# Side-chain changes at the interface between an antibody Fv and YwiB

The surface of YwiB, a protein from Bacilli, covered by this antibody Fv combined strands bearing aromatic and aliphatic side chains with a glycine-rich loop and a polar loop. All structures and effects reported here came from structure prediction, and real binding may differ.

Target sequence: MDVKEKKKVAKIKLVTVIRHPDQENETFELWVEGSLFRKQDHTYLTFEEVQENGSVRTTVRMGEEEALILRGGSIKMRLPFILNEKQPGSYDGGYGSLAVTVHTHTLQFEHNEDRGRFIVDYDLLTGDQLVGEYNLEFTYTEEKQ

Starting Fv: VH: QVQLQESGPGLVKPSETLSLTCTVSGFSVSEGYWHWVRQAPGKGLEWLGVIMPKIGKLYNTPFTSRLTISVDTSKNQFSLKLSSVTAADTAVYYCARIEGRALAHWGQGTLVTVSS VL: EIVLTQSPDFQSVTPKEKVTITCRASQSVSSYLHWYQQKPDQSPKLLIKHASTLVSGIPSRFSGSGSGTDFTLTINSLEAEDAATYYCQQSYSFFYTFGQGTKLEIK

A model of the two together, with the target as the first chain:
Amino acid sequence: MDVKEKKKVAKIKLVTVIRHPDQENETFELWVEGSLFRKQDHTYLTFEEVQENGSVRTTVRMGEEEALILRGGSIKMRLPFILNEKQPGSYDGGYGSLAVTVHTHTLQFEHNEDRGRFIVDYDLLTGDQLVGEYNLEFTYTEEKQ
Amino acid sequence: QVQLQESGPGLVKPSETLSLTCTVSGFSVSEGYWHWVRQAPGKGLEWLGVIMPKIGKLYNTPFTSRLTISVDTSKNQFSLKLSSVTAADTAVYYCARIEGRALAHWGQGTLVTVSS
Amino acid sequence: EIVLTQSPDFQSVTPKEKVTITCRASQSVSSYLHWYQQKPDQSPKLLIKHASTLVSGIPSRFSGSGSGTDFTLTINSLEAEDAATYYCQQSYSFFYTFGQGTKLEIK
Repeated sequence: MDVKEKKKVAKIKLVTVIRHPDQENETFELWVEGSLFRKQDHTYLTFEEVQENGSVRTTVRMGEEEALILRGGSIKMRLPFILNEKQPGSYDGGYGSLAVTVHTHTLQFEHNEDRGRFIVDYDLLTGDQLVGEYNLEFTYTEEKQ
Repeated sequence: QVQLQESGPGLVKPSETLSLTCTVSGFSVSEGYWHWVRQAPGKGLEWLGVIMPKIGKLYNTPFTSRLTISVDTSKNQFSLKLSSVTAADTAVYYCARIEGRALAHWGQGTLVTVSS
Repeated sequence: EIVLTQSPDFQSVTPKEKVTITCRASQSVSSYLHWYQQKPDQSPKLLIKHASTLVSGIPSRFSGSGSGTDFTLTINSLEAEDAATYYCQQSYSFFYTFGQGTKLEIK
């Protein structure tokens, strides 16, 4: 059995932009403390958010050609990203269930020393209907003891 | 506590765009999921779509090419635009908010007549 | 699309009688089925949520039951103000649908 690699504490900034063709974009900024670790040659961020209906744990597998965002708890979400491809995903926000297609346009990932940056630009679709267009930017810094 | 009020023109010409606004009181429009539902005279309820802040929008399949739902957070409002209307779009239009998966809060409704 | 079929479409009833309205879904909606009352020239009003939970402020003569595909709204001892059209609605999917409605009138 493999021993899990040690997690490092990180300060994480997430900027989410939701684009709307007929109204102003929605922009959200989140600052949170979380964990950074490597597993099986992948680099991960994990963090928790407290919301009205409970907590949500987010796991991000970062990458340049493939990536994955998982959320669990009061919100459940699985968004696989493959650059320039469509992938099946799911969303359950407690108000209904939605099978989605994730169409990825941009994946960028850099990690240098104690900091990194991960950007994903993607669309969510259900059937032929566009649910929304998204840009996520994660920036993080490993904390010192 | 949450109050919803539809507003807009009561008469729209065929082929034009029907445009309605729902003003939200007692709750932030950015924190709810906001629905439009309509009812043709003497007929049943028809769900049109939803706008979900921080997620996106969903429209009922027959309306995907004609319907736009948007939010204006500065005015605490959300809106409906339905393009290329015909007499079949004559209805009472309701705005509504879900609470626990149910449409718990409704506006009073506004009749829109499509007539040449 | 999840189709909801109500029965009956129309019923003329005497006060104090028990009334039963059914809603059948074309596929399972679990317990995510809700009942609304609509009086003439009024907005729909939520009566029952999640198949059987009575909304605060709704008279206890209203009750709901069922799960999956078969649901029932019951009015135990009808009153005159219960004359209205009743709708079921599912929220199992984000694509909400309503039943066609059941109109109750007083004899």

Residues were numbered sequentially along each chain, with HC and LC marking the antibody's heavy and light chains. Initially, CDR-H2 lay against target strand residues including F28, Y91 and V131, while CDR-H3 and CDR-L3 met the glycine-rich loop around target Y95. Each step was compared with the best design up to that point, termed the reference.

## Step 1: LC F94L

The change LC F94L, in CDR-L3, improved predicted binding and was carried forward. The phenylalanine had rested against target Y91 and the stretch from Y95 to L98. Leucine gave up target Y91 but kept Y95, G96 and L98, and its backbone formed a hydrogen bond with that of target S97. LC Y92 also gained a hydrogen bond to target S97. The smaller side chain may have let the two backbones pair more closely.

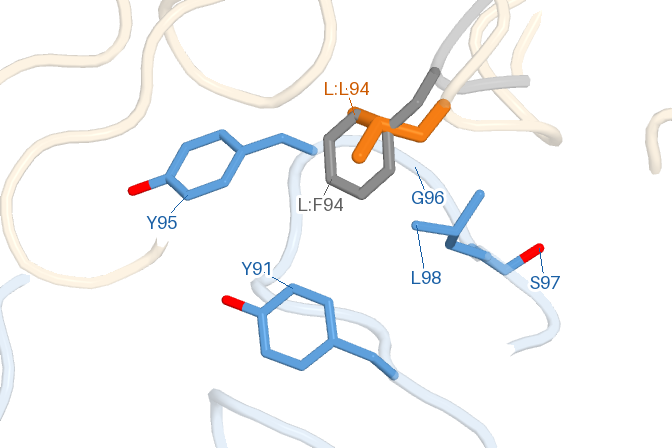
LC F94L beside target Y91 and Y95 to L98, with the old side chain gray, the new one orange and target residues blue. In every panel, a dashed line is a polar contact in that particular model; the text counts only contacts that most of the models share.

## Step 2: HC G56L

In CDR-H2, HC G56L had a large positive predicted effect, and this variant became the reference. Glycine had only grazed target V131 and Y134, whereas leucine packed against target Y91 and V131. HC Y59 also settled against target Q129. The added side chain probably buried hydrophobic surface that glycine had left uncovered.

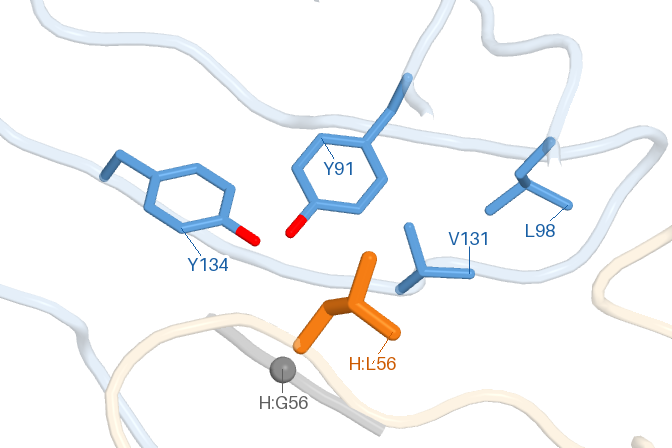
HC G56L among target Y91, L98, V131 and Y134.

## Step 3: LC S93T

LC S93T, in CDR-L3, was predicted to be severely damaging and was discarded. The serine had made only slight contact with target G96 and S97, and the variant could not be placed reliably on the target. Threonine's branched side chain may have disturbed the neighbouring backbone hydrogen bonds, although the contacts alone did not explain so large a loss.

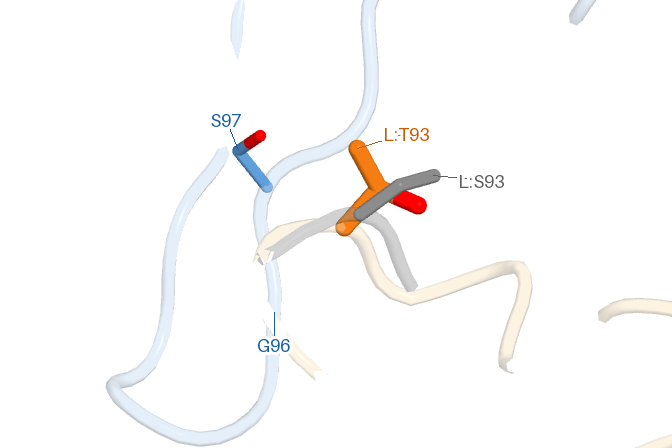
LC S93T near target G96 and S97, overlaid on the earlier design's pose.

## Step 4: HC L56W/LC Y92I

Predicted binding was greatly reduced by HC L56W/LC Y92I, and neither change was kept. In the reference, HC L56 covered target Y91 and V131, while LC Y92 hydrogen-bonded to target S97. No dependable arrangement emerged for the variant. Tryptophan may have been too bulky, or isoleucine may have distorted CDR-L3, but their effects could not be separated.

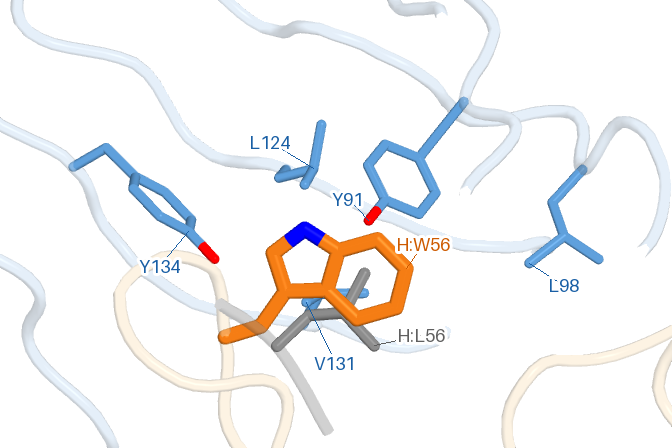
HC L56W with target Y91, L98, L124, V131 and Y134.

## Step 5: HC P53H

The predicted effect of HC P53H, in CDR-H2, was strongly negative, so proline stayed. It had scarcely reached target E26, yet its replacement left the binding geometry uncertain. Because proline restricts the backbone, its role may have been to shape the loop that presented the following interface residues.

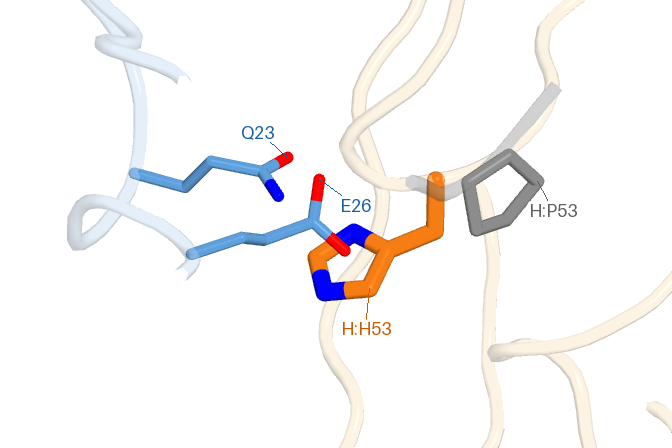
HC P53H near target Q23 and E26, superimposed on the earlier design's pose.

## Step 6: LC F95Q

LC F95Q, in CDR-L3, left predicted binding essentially unchanged and was not adopted. Phenylalanine had lain against target L98 and T126, while glutamine only brushed target T126 and Q129. Elsewhere, HC K57 and HC S70 gained hydrogen bonds to target Q23, and HC Y59 lost its packing against target Q129. Either the ring contributed little or the new polar contacts compensated.

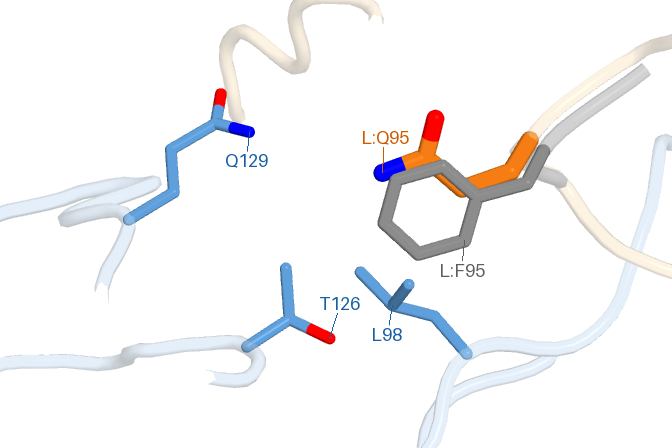
LC F95Q beside target L98, T126 and Q129.

## Step 7: LC Y92N/Y96M

The CDR-L3 pair LC Y92N/Y96M was predicted to be tolerated, without displacing the reference. Asparagine preserved the hydrogen bonds to target S97, as expected for contacts made through the backbone. Methionine lost the hydrogen bond from LC Y96 to the backbone of target Y95 and found no stable contact, and HC Y59 no longer packed against target Q129. The contacts did not reveal why these losses carried no net cost.

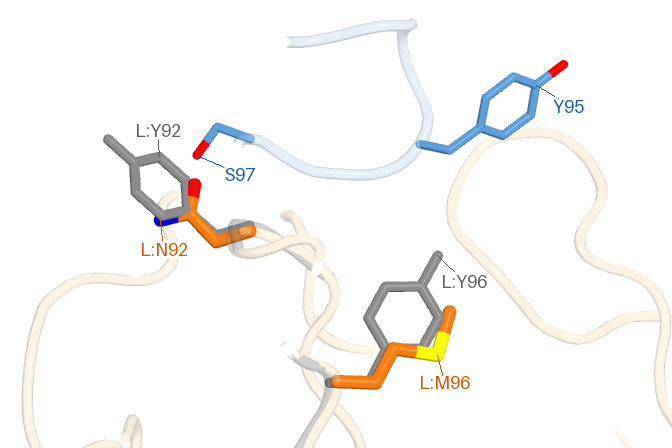
LC Y92N/Y96M with target Y95 and S97.

## Step 8: HC G100A

With HC G100A, in CDR-H3, predicted binding was about the same, and the reference was retained. Both residues merely skimmed target Y95, so the added methyl group apparently had little to bury. New contacts joined HC M52 to target Y91, HC K57 to target Q23 and LC Y96 to target Y95, while packing between HC Y59 and target Q129 disappeared.

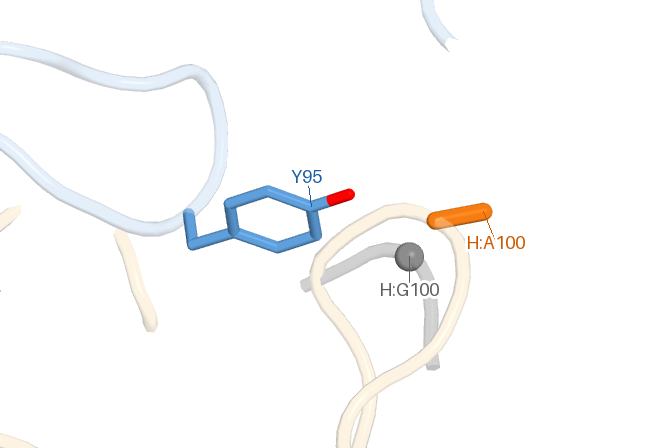
HC G100A next to target Y95.

## Step 9: HC L58H

HC L58H, in CDR-H2, sharply reduced predicted binding and was rejected. Leucine had made a nonpolar contact with target L98, whereas the histidine variant had no well-defined position on the target. A flat, polar ring was probably a poor partner for this aliphatic surface.

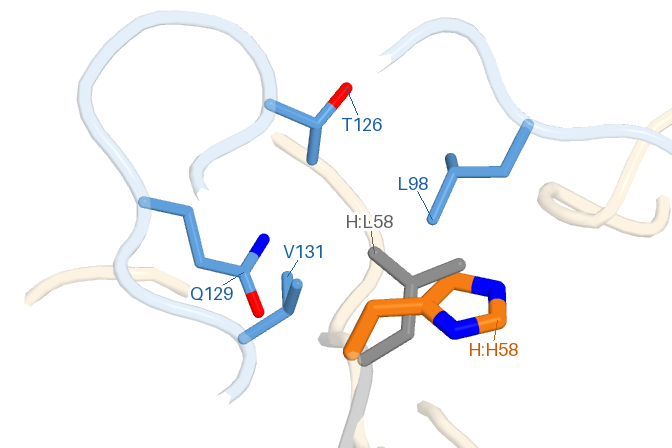
HC L58H near target L98, T126, Q129 and V131, overlaid on the earlier design's pose.

## Step 10: HC I55M/Y59L

Together, the CDR-H2 changes HC I55M/Y59L were predicted to be highly damaging and were dropped. HC I55 had packed against target Y91 and formed a backbone hydrogen bond to target Y134. HC Y59 had engaged target Q129 through both packing and a backbone hydrogen bond. The new complex was too uncertain to interpret, and either change could have upset the fit against the strands.

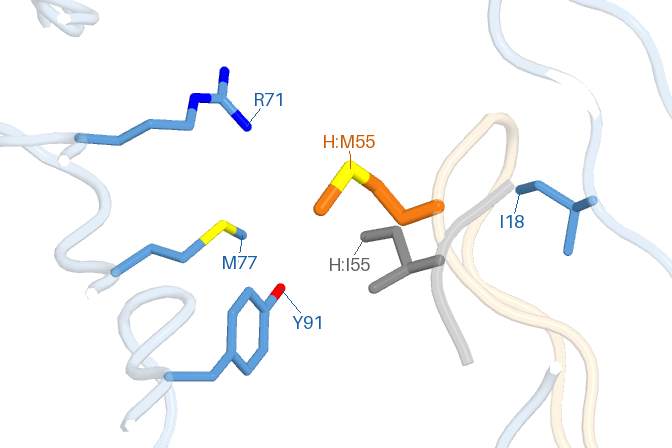
HC I55M with target I18, R71, M77 and Y91.

## Step 11: HC K54E

The charge reversal HC K54E, in CDR-H2, had a large negative predicted effect, and lysine was kept. It had lain on target F28, with a backbone hydrogen bond to target E26. Glutamate may have been repelled by that acidic neighbour and offered less hydrocarbon to the ring, although no trustworthy structure of the variant was obtained.

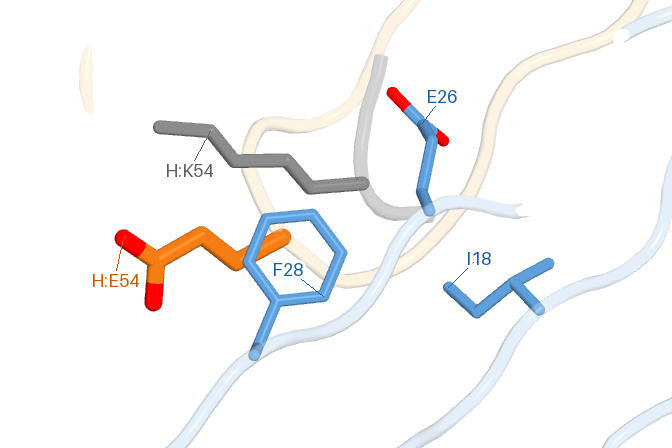
HC K54E beside target I18, E26 and F28.

## Step 12: LC S93G/F95L

Combining LC S93G/F95L in CDR-L3 greatly reduced predicted binding, leaving the reference in place. The serine had lightly touched target G96 and S97, and the phenylalanine had covered target L98 and T126. The variant's placement was unresolved. Steps 3 and 6 made the loss of serine the likelier cause, perhaps through altered loop conformation, but neither change was tested alone.

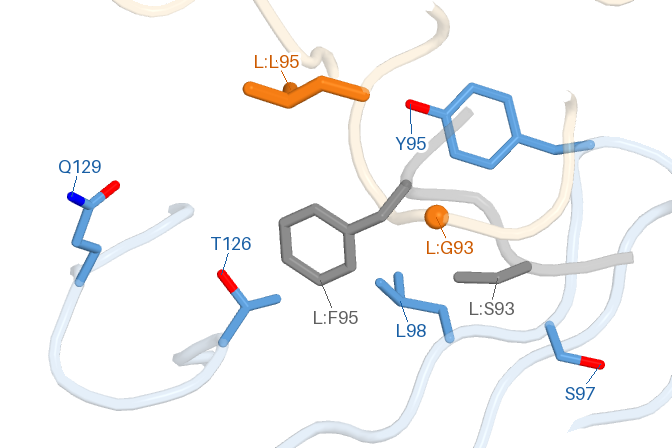
LC S93G/F95L with target Y95, S97, L98, T126 and Q129.

## Step 13: HC R101Y/LC Y92Q

HC R101Y/LC Y92Q was predicted to be advantageous, and both changes entered the reference. In CDR-H3, tyrosine kept arginine's packing against target G94 and Y95 but lost the salt bridge to target D92 and the hydrogen bond to the target G94 backbone. LC Q92 maintained the hydrogen bonds to target S97. Packing was gained between HC M52 and target Y91 and between LC Y96 and target Y95, and lost between HC Y59 and target Q129. An aromatic ring may have suited the glycine-rich loop, but neither change could be credited individually.

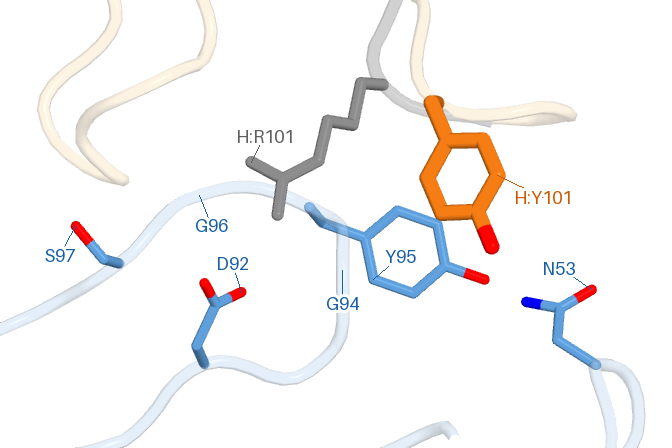
HC R101Y near target N53, D92 and G94 to S97.

## Step 14: HC K57I

Predicted binding was practically unchanged by HC K57I, in CDR-H2, which was not carried forward. Isoleucine exchanged a salt bridge with target D22 for packing against target H20, while the backbone pairing with target V131 persisted. In the framework, a hydrogen bond to target Q23 shifted from HC V71 to HC I69, and HC T68 lost its packing against target D22. The polar loop thus seemed to accept alternative contacts.

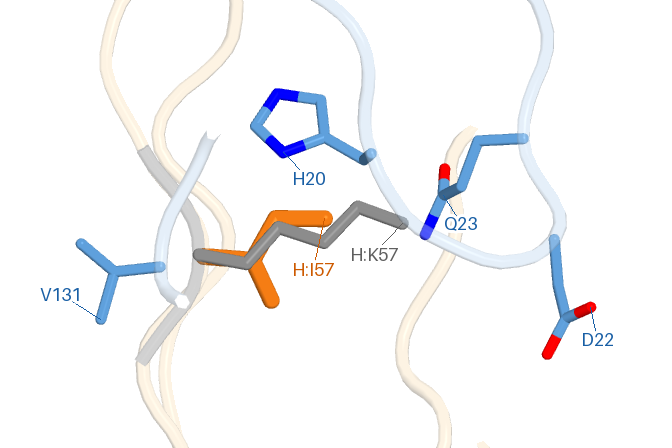
HC K57I among target H20, D22, Q23 and V131.

## Step 15: HC L56G/LC Q92H

For HC L56G/LC Q92H, the predicted effect was strongly negative, and the reference stood. Histidine retained the hydrogen bonds to target S97. Glycine, however, replaced leucine's packing against target V131 with only glancing contact at target V131 and Y134, and HC M52 ceased to pack against target Y91. Read alongside step 2, this pointed to the missing leucine as the probable cause.

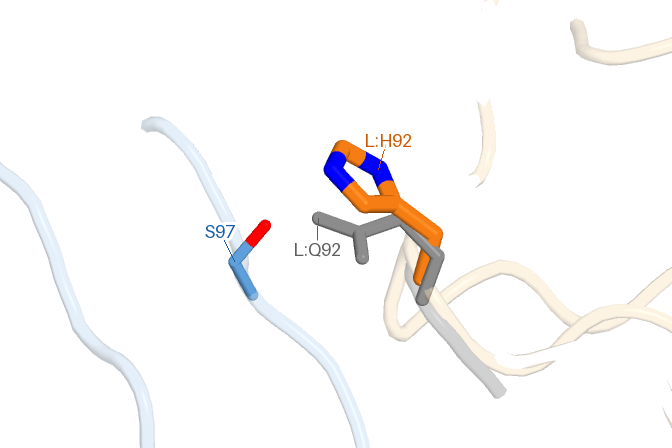
LC Q92H beside target S97.

## Step 16: LC Y96Q

LC Y96Q, in CDR-L3, reduced predicted binding and was set aside. Tyrosine had both packed against target Y95 and hydrogen-bonded to its backbone, whereas glutamine hardly reached it. Since methionine had been tolerated in step 7, albeit in a different background, nonpolar bulk may have mattered more than the hydrogen bond.

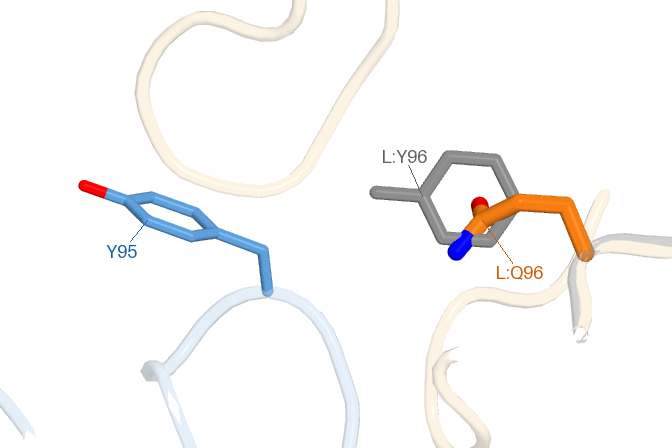
LC Y96Q next to target Y95.

## The resulting design and the preferences of YwiB

The best design overall arose in step 13 and carried HC G56L/R101Y and LC Y92Q/F94L. Its predicted binding was greatly improved over the start, and its interface was modelled with confidence.

Final Fv: VH: QVQLQESGPGLVKPSETLSLTCTVSGFSVSEGYWHWVRQAPGKGLEWLGVIMPKILKLYNTPFTSRLTISVDTSKNQFSLKLSSVTAADTAVYYCARIEGYALAHWGQGTLVTVSS VL: EIVLTQSPDFQSVTPKEKVTITCRASQSVSSYLHWYQQKPDQSPKLLIKHASTLVSGIPSRFSGSGSGTDFTLTINSLEAEDAATYYCQQSQSLFYTFGQGTKLEIK

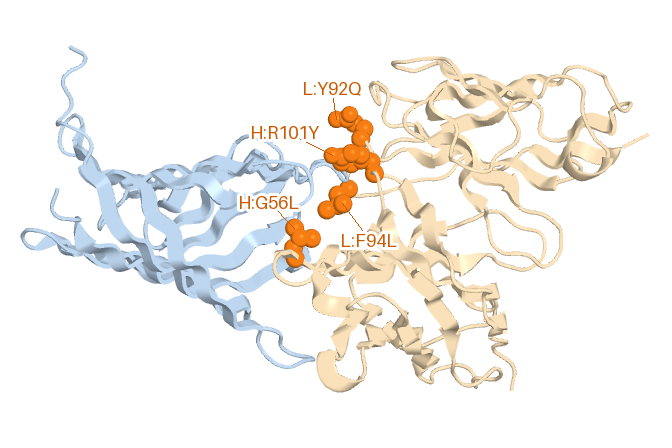
The whole final complex, with the target pale blue, the binder pale orange and side chains that differ from the start as orange spheres.

Against the target strands, the predictions favored a hydrophobic CDR-H2, with HC I55 on target Y91, HC L56 on target V131 and HC L58 on target L98, preceded by proline at HC 53 and lysine at HC 54. At the glycine-rich loop, they favored leucine at LC 94, with its backbone paired to target S97, and serine at LC 93. Target Y95 was surrounded by HC Y33, HC I98, HC Y101 and LC Y96, although the first two were never varied and HC Y101 arrived only with LC Q92. There was more latitude at HC 57, HC 100, LC 92 and LC 95.

The predictions disfavored glycine at HC 56, histidine at HC 53 or HC 58, glutamate at HC 54, threonine at LC 93 and glutamine at LC 96. Overall, they favored well-fitted nonpolar packing and intact backbone hydrogen bonds, while individual salt bridges appeared replaceable.